Mutating a nanobody against a reactive intermediate/imine deaminase

The target was a reactive intermediate/imine deaminase from Actinomycetes, possibly a single domain of the full protein.

Target sequence: MSDVVRTQFADGRTRPYSASAAAGGTIFLCGQVPTRADGTTPADIAGQVRQAFDNLEAVLAEAGSTLSHLLKLTVYLADLDEFDAYNAAYLARLEGHPLPPRTTVQVAGFRGDKRIEIDAVAASTT

The site centered on one face of a helix, flanked by a strand and loop near the N-terminus, other nearby loops and the C-terminal tail. The binder was a 114-residue nanobody.

Starting nanobody: QVQLQESGGGLVQAGGSLRLSCAASGSSFKFDSMGWYRQAPGKQREFVAISRGSILTTAGSVKGRFTISRDNAKNTVYLQMNSLEPEDTAVYYCNVKIGGVRYWGQGTQVTVSA

Backbone model:
């Protein structure tokens, strides 16, 4: 059996989930929401996209991966009417990185003022 | 047991630069990663930069301004911080992972005045 290697969040808070779990060179990340270090959330979808990807990049770095090693993204939006604004921010944020396979869908809702959540699978860099 | 010694913090005016150092000492060890995190008052500790082998990653909020590097012969990781802004004010923590175990330094204060 392959061992499962897990990472926890660097902030030391206990959560009912790991930040990532990996086996066989494949890393599964917990969903990334657009919460800043001070607990606030950017007001518009473009800001939320940037923040969610910043949070994803931090967890990837902890897990031994990068934004260039994404194998799959699943993106959940509060409202598909915001797709064009989300997509523009997504492309700007990933400038210089290979674009991964992506699924984008609308969900019935999020807690609080979130407009996006990002689910990711990545390859280990080593 | 691993001991981490940070240095290079201090007070600097906005637009200025600082170079943080973190030296790891103790028994012989192979690093999974070496990096920097920061915590400002009222905020959770957040990722700044990490070096994992030859792969370097910096947080989006400091990309283009901060650069991580390491000297493996000295077991030392550096954070070059340029174009500092008041929002960069925080305690900066060195972090290393060895065999999957995370070790933290004591922290060094960086204060950026307007």
């Amino acid at each position: 059996m392959s061992d499962v290697v897990r990472t926890q969040f660097a902030d030391g808070r206990t959560r009912p989930y790991s930040a990532s779990a990996a086996a066989g060179g494949t890393i599964f990340l917990c969903g990334q929401v657009p919460t800043r270090a001070d607990g606030t959330t950017p007001a518009d979808i473009a800001g939320q996209v940037r923040q969610a990807f910043d949070n994803l990049e931090a967890v990837l770095a902890e897990a031994g991966s990068t934004l260039s090693h994404l194998l799959k993204l699943t993106v959940y939006l509060a409202d598909l009417d915001e797709f064009d604004a989300y997509n523009a921010a997504y492309l700007a944020r990933l400038e210089g990185h290979p674009l991964p396979p992506r699924t984008t869908v609308q969900v019935a809702g999020f807690r609080g003022d979130k407009r996006i959540e990002i689910d990711a699978v990545a390859a280990s860099t080593t | 047991q691993v001991q981490l010694q940070e240095s290079g913090g201090g007070l600097v005016q906005a637009g200025g630069s600082l170079r943080l150092s973190c030296a790891a000492s103790g028994s012989s060890f192979k690093f999974d990663s070496m990096g920097w995190y920061r915590q400002a008052p009222g905020k959770q500790r957040e990722f700044v930069a990490i070096s994992r082998g030859s792969i370097l990653t910096t947080a989006g909020s400091v990309k283009g301004r901060f650069t991580i590097s390491r000297d493996n012969a000295k077991n030392t990781v550096y954070l070059q911080m340029n174009s500092l802004e008041p929002e960069d004010t925080a305690v900066y923590y060195c972090n290393v992972k060895i065999g999957g175990v995370r070790y933290w330094g004591q922290g060094t204060q960086v204060t950026v005045s307007a």

Residues are numbered sequentially along each chain, without an antibody numbering scheme. Every structure and binding outcome here was computed, and none was measured.

In the starting model, the nanobody's framework supplied much of the interface. Its Tyr37 hydrogen-bonded to target Glu62, its Phe47 lay against the helix, and its Gln44 and Arg45 hydrogen-bonded to the target backbone at Ala37 and Ala10. CDR2 reached across the helix to the tail, while CDR3 also met target Glu62. Each step mutated the working design, meaning the best so far, and was compared with it. All mutations were in the nanobody.

1. Arg102Lys, in CDR3, was predicted to bind far worse. The arginine had formed a salt bridge with target Glu62, and with lysine the complex could not be modeled reliably. Lysine kept the positive charge, so the interaction probably also depended on arginine's longer reach or its flat guanidinium group, which can donate hydrogen bonds in several directions. The starting design stayed in place.

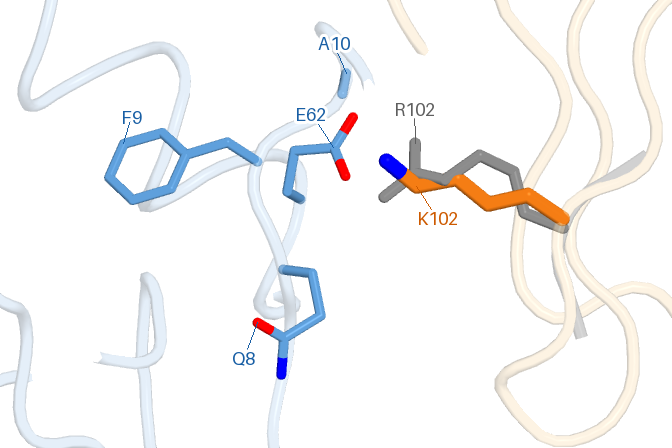
Arg102Lys overlaid on the earlier pose near target Gln8, Phe9, Ala10 and Glu62, with the old side chain gray, the new one orange and target residues blue. Only one of the repeated predictions is pictured each time, with dashes for its possible hydrogen bonds; only those that persist from model to model count as bonds in the text.

2. Arg52Tyr, in CDR2, gave a large predicted loss and was dropped. The arginine had rested against target Gly64, just past the end of the helix, while the variant had no dependable placement. A stiff aromatic ring may have been unable to follow the surface as the flexible, charged arginine did.

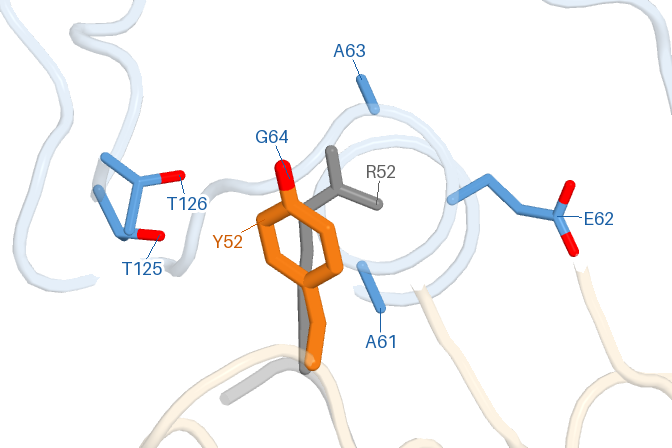
Arg52Tyr overlaid on the earlier pose, with target Ala61 to Gly64, Thr125 and Thr126.

3. Thr58Lys, also in CDR2, underperformed badly in silico and was discarded. The threonine had only grazed target Glu57. A lysine near a glutamate might look attractive, but no trustworthy complex emerged, and the slight original contact did not explain so large an effect.

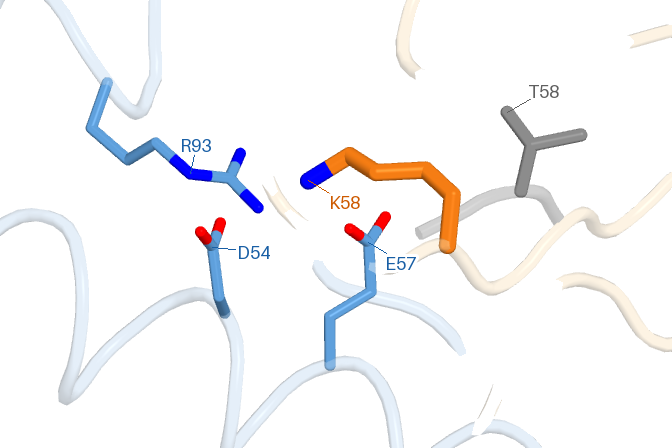
Thr58Lys overlaid on the earlier pose, with target Asp54, Glu57 and Arg93.

4. Ile50Trp, in CDR2, was expected to be a much weaker binder and was not kept. The isoleucine had sat against Ala61 on the target helix, and the variant's position was uncertain. Alanine lets a partner approach closely, so the bulky indole probably had too little room.

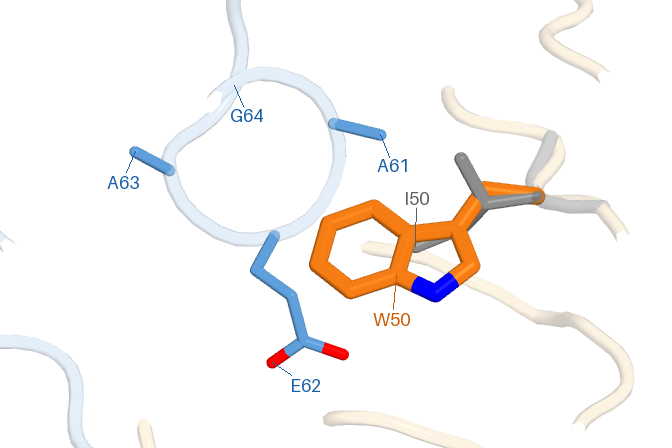
Ile50Trp overlaid on the earlier pose, with target Ala61, Glu62, Ala63 and Gly64.

5. Arg102Tyr was predicted to bind worse, so the arginine stayed. Tyrosine could not replace the salt bridge to target Glu62, and the modeled arrangement was unreliable. A neutral hydroxyl was apparently a poor substitute for guanidinium, although the setback was smaller than with lysine.

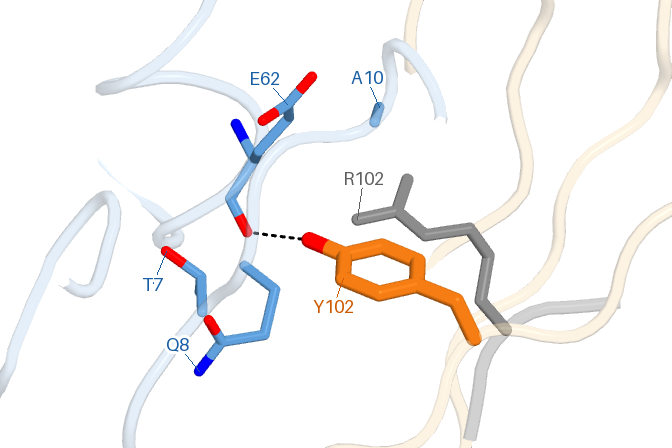
Arg102Tyr with target Thr7, Gln8, Ala10 and Glu62.

6. Thr58Ile made no appreciable difference in silico, and the working design was unchanged. Isoleucine brushed target Glu57 just as threonine had. Both branch at the beta carbon, which suggested that a similar shape was tolerated here and that the hydroxyl was dispensable.

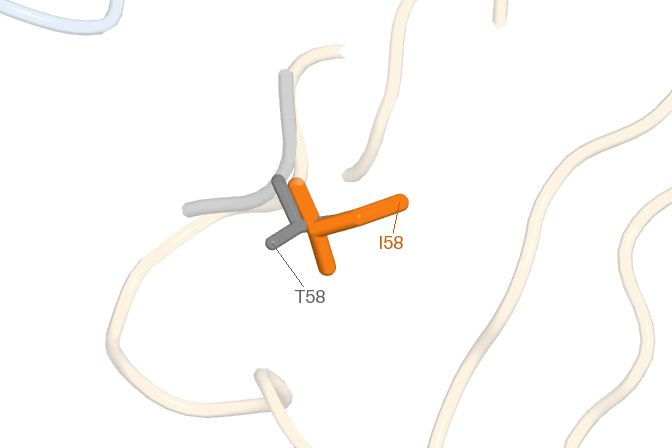
Thr58Ile, with no target residue close enough to be drawn.

7. Ile50Phe + Ile55Tyr, both in CDR2, produced a large predicted loss and were rejected. The isoleucines had contacted target Ala61 and Thr125, respectively, and the double mutant could not be positioned with confidence. Crowding at position 50 would fit the tryptophan result, but either ring could have been responsible.

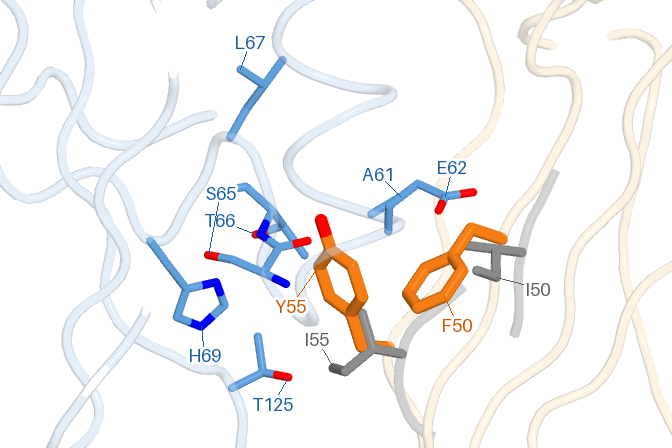
Ile50Phe + Ile55Tyr overlaid on the earlier pose, with target residues including Ala61, Glu62, Thr66 and Thr125.

8. Arg52Glu was expected to be a far weaker binder and was set aside. The contact with target Gly64 gave way to an uncertain model. A helix's C-terminal end exposes carbonyl oxygens and tends to favor positive charge, so a shorter, negative side chain was probably a poor match, especially with target Glu62 nearby.

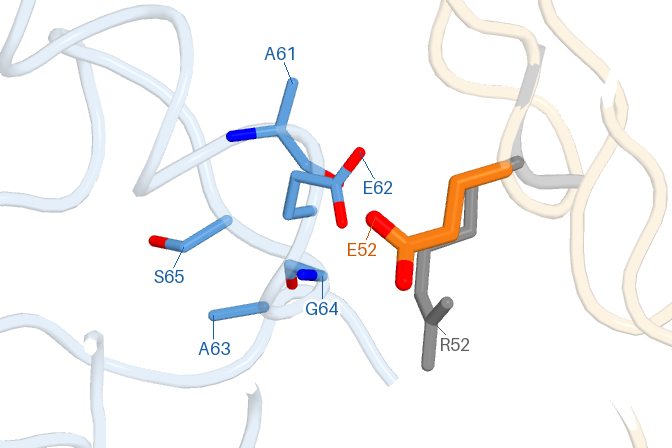
Arg52Glu overlaid on the earlier pose, with target Ala61 through Ser65.

9. Thr58Ala + Arg102Lys underperformed by a wide margin in silico, and neither was retained. The original residues had provided a glancing contact with target Glu57 and the salt bridge to Glu62, and the variant yielded no reliable complex. Arg102Lys alone had already caused a large predicted loss, so little could be learned about the alanine.

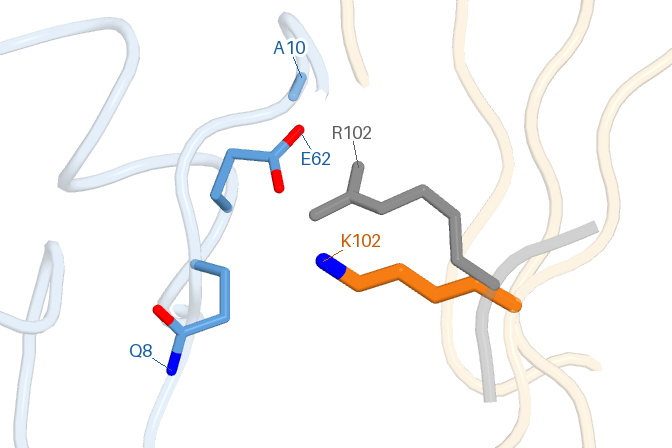
Arg102Lys from the double mutant, overlaid on the earlier pose with target Gln8, Ala10 and Glu62.

10. Thr58Val + Gly99Arg was predicted to bind better and became the working design. Valine, nearly the same shape as threonine, kept the faint contact with target Glu57. Position 99, in CDR3, had no persistent contact with the target as either glycine or arginine. The contacts did not account for the gain, and neither mutation could be credited alone.

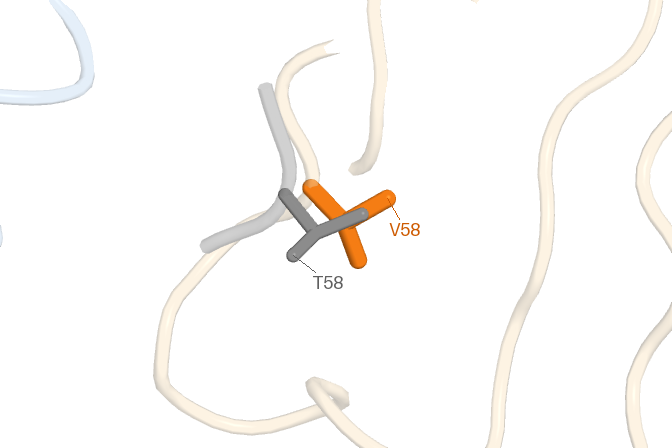
Thr58Val, with no target residue close enough to be drawn.

11. Ile55Lys brought a large predicted loss and was dropped. The isoleucine had leaned on Thr125 in the target's tail, whereas the lysine variant had no convincing placement. A compact hydrophobic side chain probably suited threonine's methyl group better than a long one whose charged tip needed water.

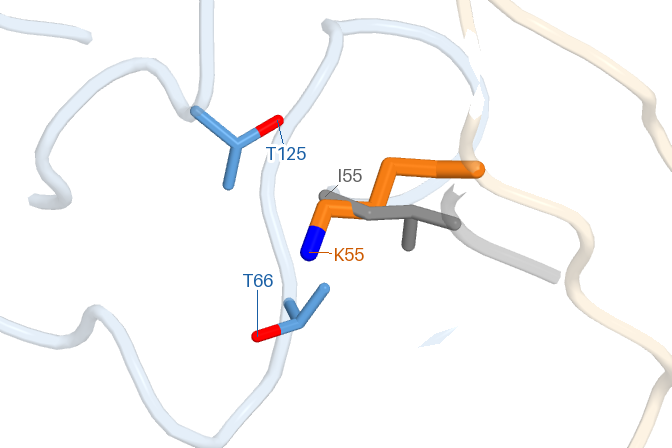
Ile55Lys with target Thr66 and Thr125.

12. Ser54Gly, in CDR2, outperformed the working design in silico and joined Thr58Val + Gly99Arg. Neither serine nor glycine consistently touched the target, and elsewhere the nanobody's Arg45 lost a contact with target Asp11. Glycine allows backbone angles that other residues resist and may have eased the CDR2 turn, but the contacts offered no explanation.

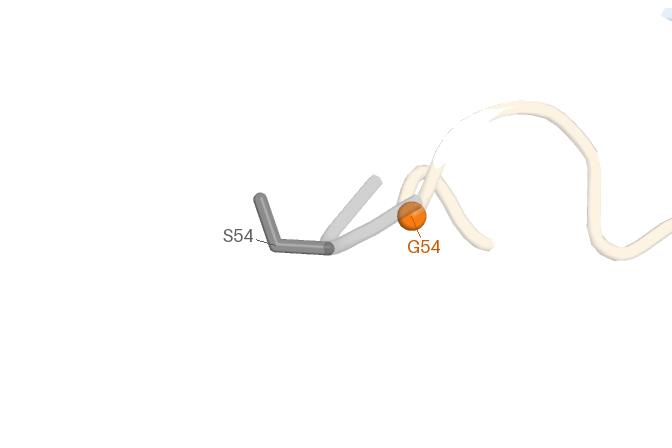
Ser54Gly, with no target residue close enough to be drawn.

13. Gly53Asn + Arg102Tyr was predicted to bind much worse and was discarded. In CDR2, the glycine's light contact with target Thr126 disappeared. In CDR3, tyrosine merely skimmed target Thr7, Gln8 and Glu62, where arginine had made its salt bridge. Losing that bridge was a likely contributor, given step 5, but the asparagine's share could not be separated.

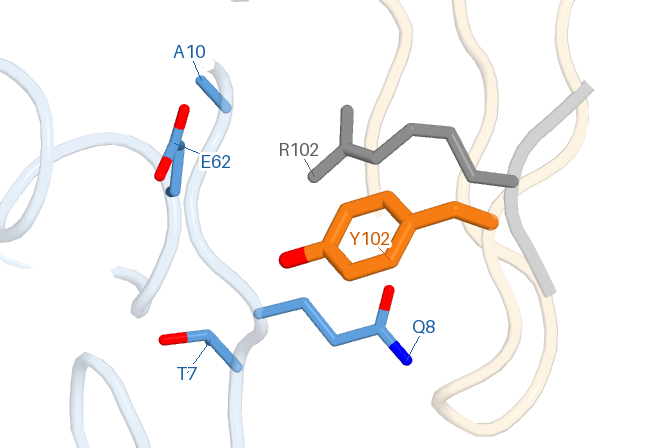
Arg102Tyr from the double mutant, with target Thr7, Gln8, Ala10 and Glu62.

14. Thr57His, in CDR2, underperformed heavily in silico, so the threonine remained. It had nestled against Glu57 and Ala61, one turn apart on the target helix. With histidine the model was unreliable, possibly because the imidazole ring was too broad for a spot that fitted a small branched side chain.

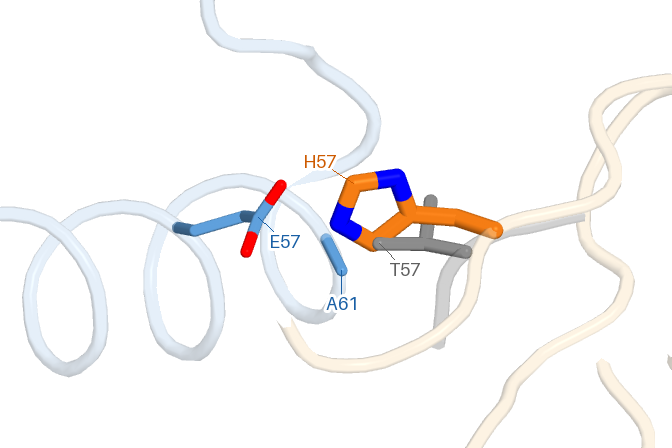
Thr57His with target Glu57 and Ala61.

15. Arg52Ile was expected to be a much weaker binder and was rejected. In the working design the arginine lay along target Ala63 and Gly64, and the isoleucine variant could not be placed reliably. Aromatic, acidic and aliphatic replacements had now all lost ground, suggesting that the helix end favored a long, positive hydrogen-bond donor.

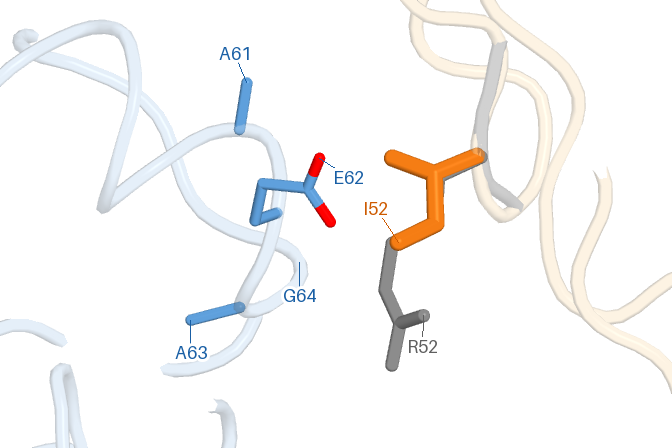
Arg52Ile overlaid on the earlier pose, with target Ala61, Glu62, Ala63 and Gly64.

16. Arg102His resulted in a large predicted loss and was not kept. The salt bridge to target Glu62 vanished, and histidine made no lasting contact in its place. Shorter and mostly uncharged at neutral pH, it presumably lacked both the reach and the charge to engage the glutamate.

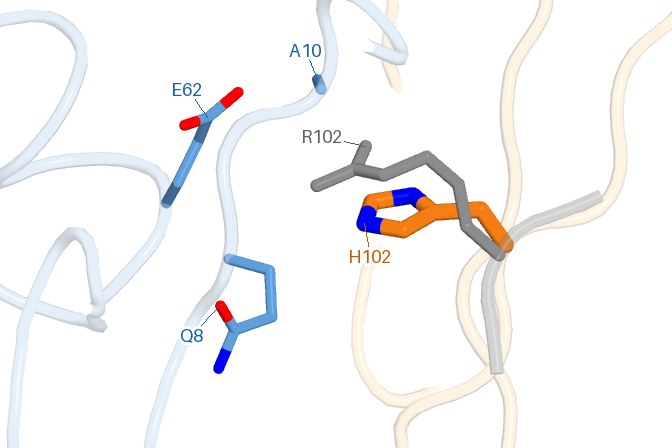
Arg102His with target Gln8, Ala10 and Glu62.

17. Gly53Gln + Thr57Ser was predicted to bind far worse, leaving the working design as it was. The glycine had grazed target Thr126, the threonine had contacted target Glu57 and Ala61, and the new complex was too uncertain to interpret. Serine gave up a methyl group against the helix while glutamine added bulk to the turn, and either might have mattered.

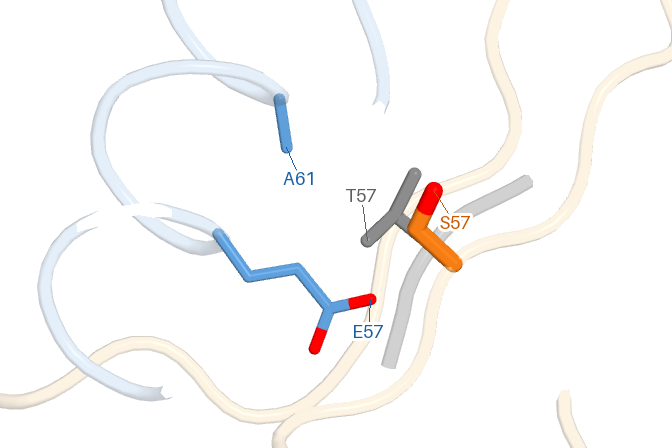
Thr57Ser from the double mutant, with target Glu57 and Ala61.

18. Lys97Met, in CDR3, was expected to be a much stronger binder and was adopted. The lysine had made only marginal contact with target Thr7 and Glu62, whereas methionine settled against Glu62. The nanobody's Arg102 also gained a hydrogen bond to the backbone of target Gln8. Lysine may have been paying to shed water without forming a salt bridge, while a neutral chain of similar length could fit there and leave the charge pairing to Arg102.

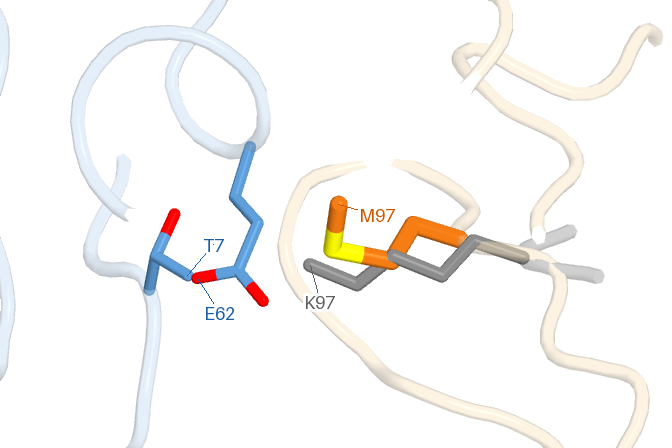
Lys97Met with target Thr7 and Glu62.

19. Gly53Ser was predicted to bind about equally well, and the glycine was retained. Serine lightly touched target Thr125 as well as Thr126, which glycine had already brushed. This edge of the interface seemed to have room for a small side chain without rewarding it.

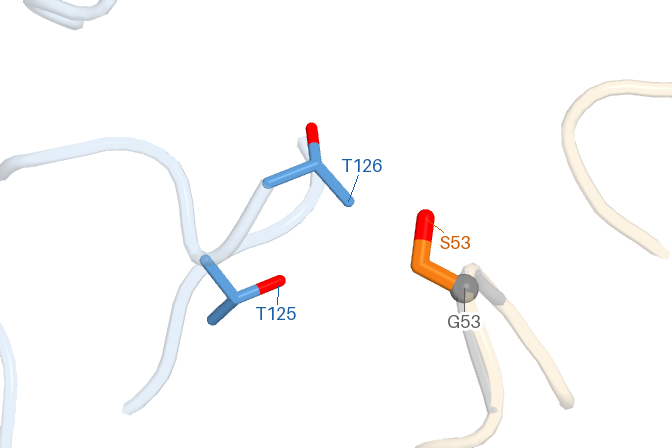
Gly53Ser with target Thr125 and Thr126.

The best design overall came from step 18 and carried Ser54Gly + Thr58Val + Lys97Met + Gly99Arg. It was predicted to bind far better than the starting nanobody, and its interface was modeled with confidence.

Final nanobody: QVQLQESGGGLVQAGGSLRLSCAASGSSFKFDSMGWYRQAPGKQREFVAISRGGILTVAGSVKGRFTISRDNAKNTVYLQMNSLEPEDTAVYYCNVMIRGVRYWGQGTQVTVSA

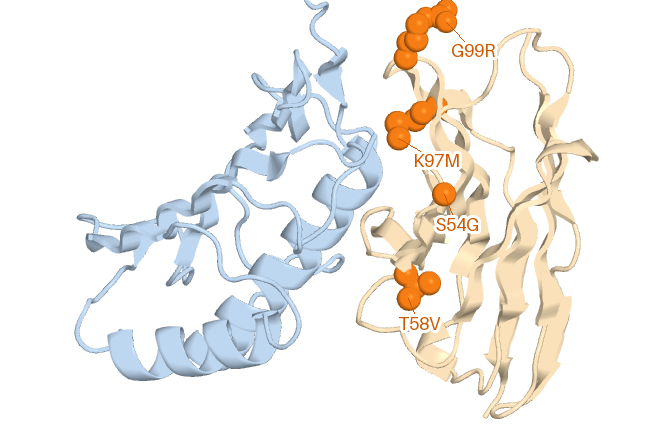
The whole final complex, with the target pale blue, the nanobody pale orange and the side chains that differ from the start as orange spheres.

Above all, the predictions favored a binder organized around target Glu62. In the final model that glutamate took a salt bridge from the nanobody's Arg102, a hydrogen bond from its Tyr37 and a backbone hydrogen bond from its Arg52, with the nanobody's Ile50 and Met97 alongside. No tested substitute matched arginine at 52 or 102, not even lysine at 102, while position 97 did much better in silico with neutral methionine than with lysine.

Along the helix and tail, the models favored compact, branched side chains: the nanobody's Ile50 against target Ala61 and Glu62, its Thr57 against target Glu57 and Ala61, and its Ile55 against target Thr66 and Thr125. The nanobody's framework held the rest, with Phe47 on target Ala58, Trp104 on target Ala10, and residues 43 to 46 engaging the loops at target Ala10, Ala37 and Asp38. Those framework positions were never varied, so their preferences remained untested.

At the margins, the predictions favored glycine at nanobody position 54 and tolerated glycine or serine at 53 and beta-branched residues at 58. Val58 and Arg99 were supported only as a pair. The changes they argued against were replacing Arg52 or Arg102, putting bulky rings at 50 or 57, and introducing lysine at 55 or 58.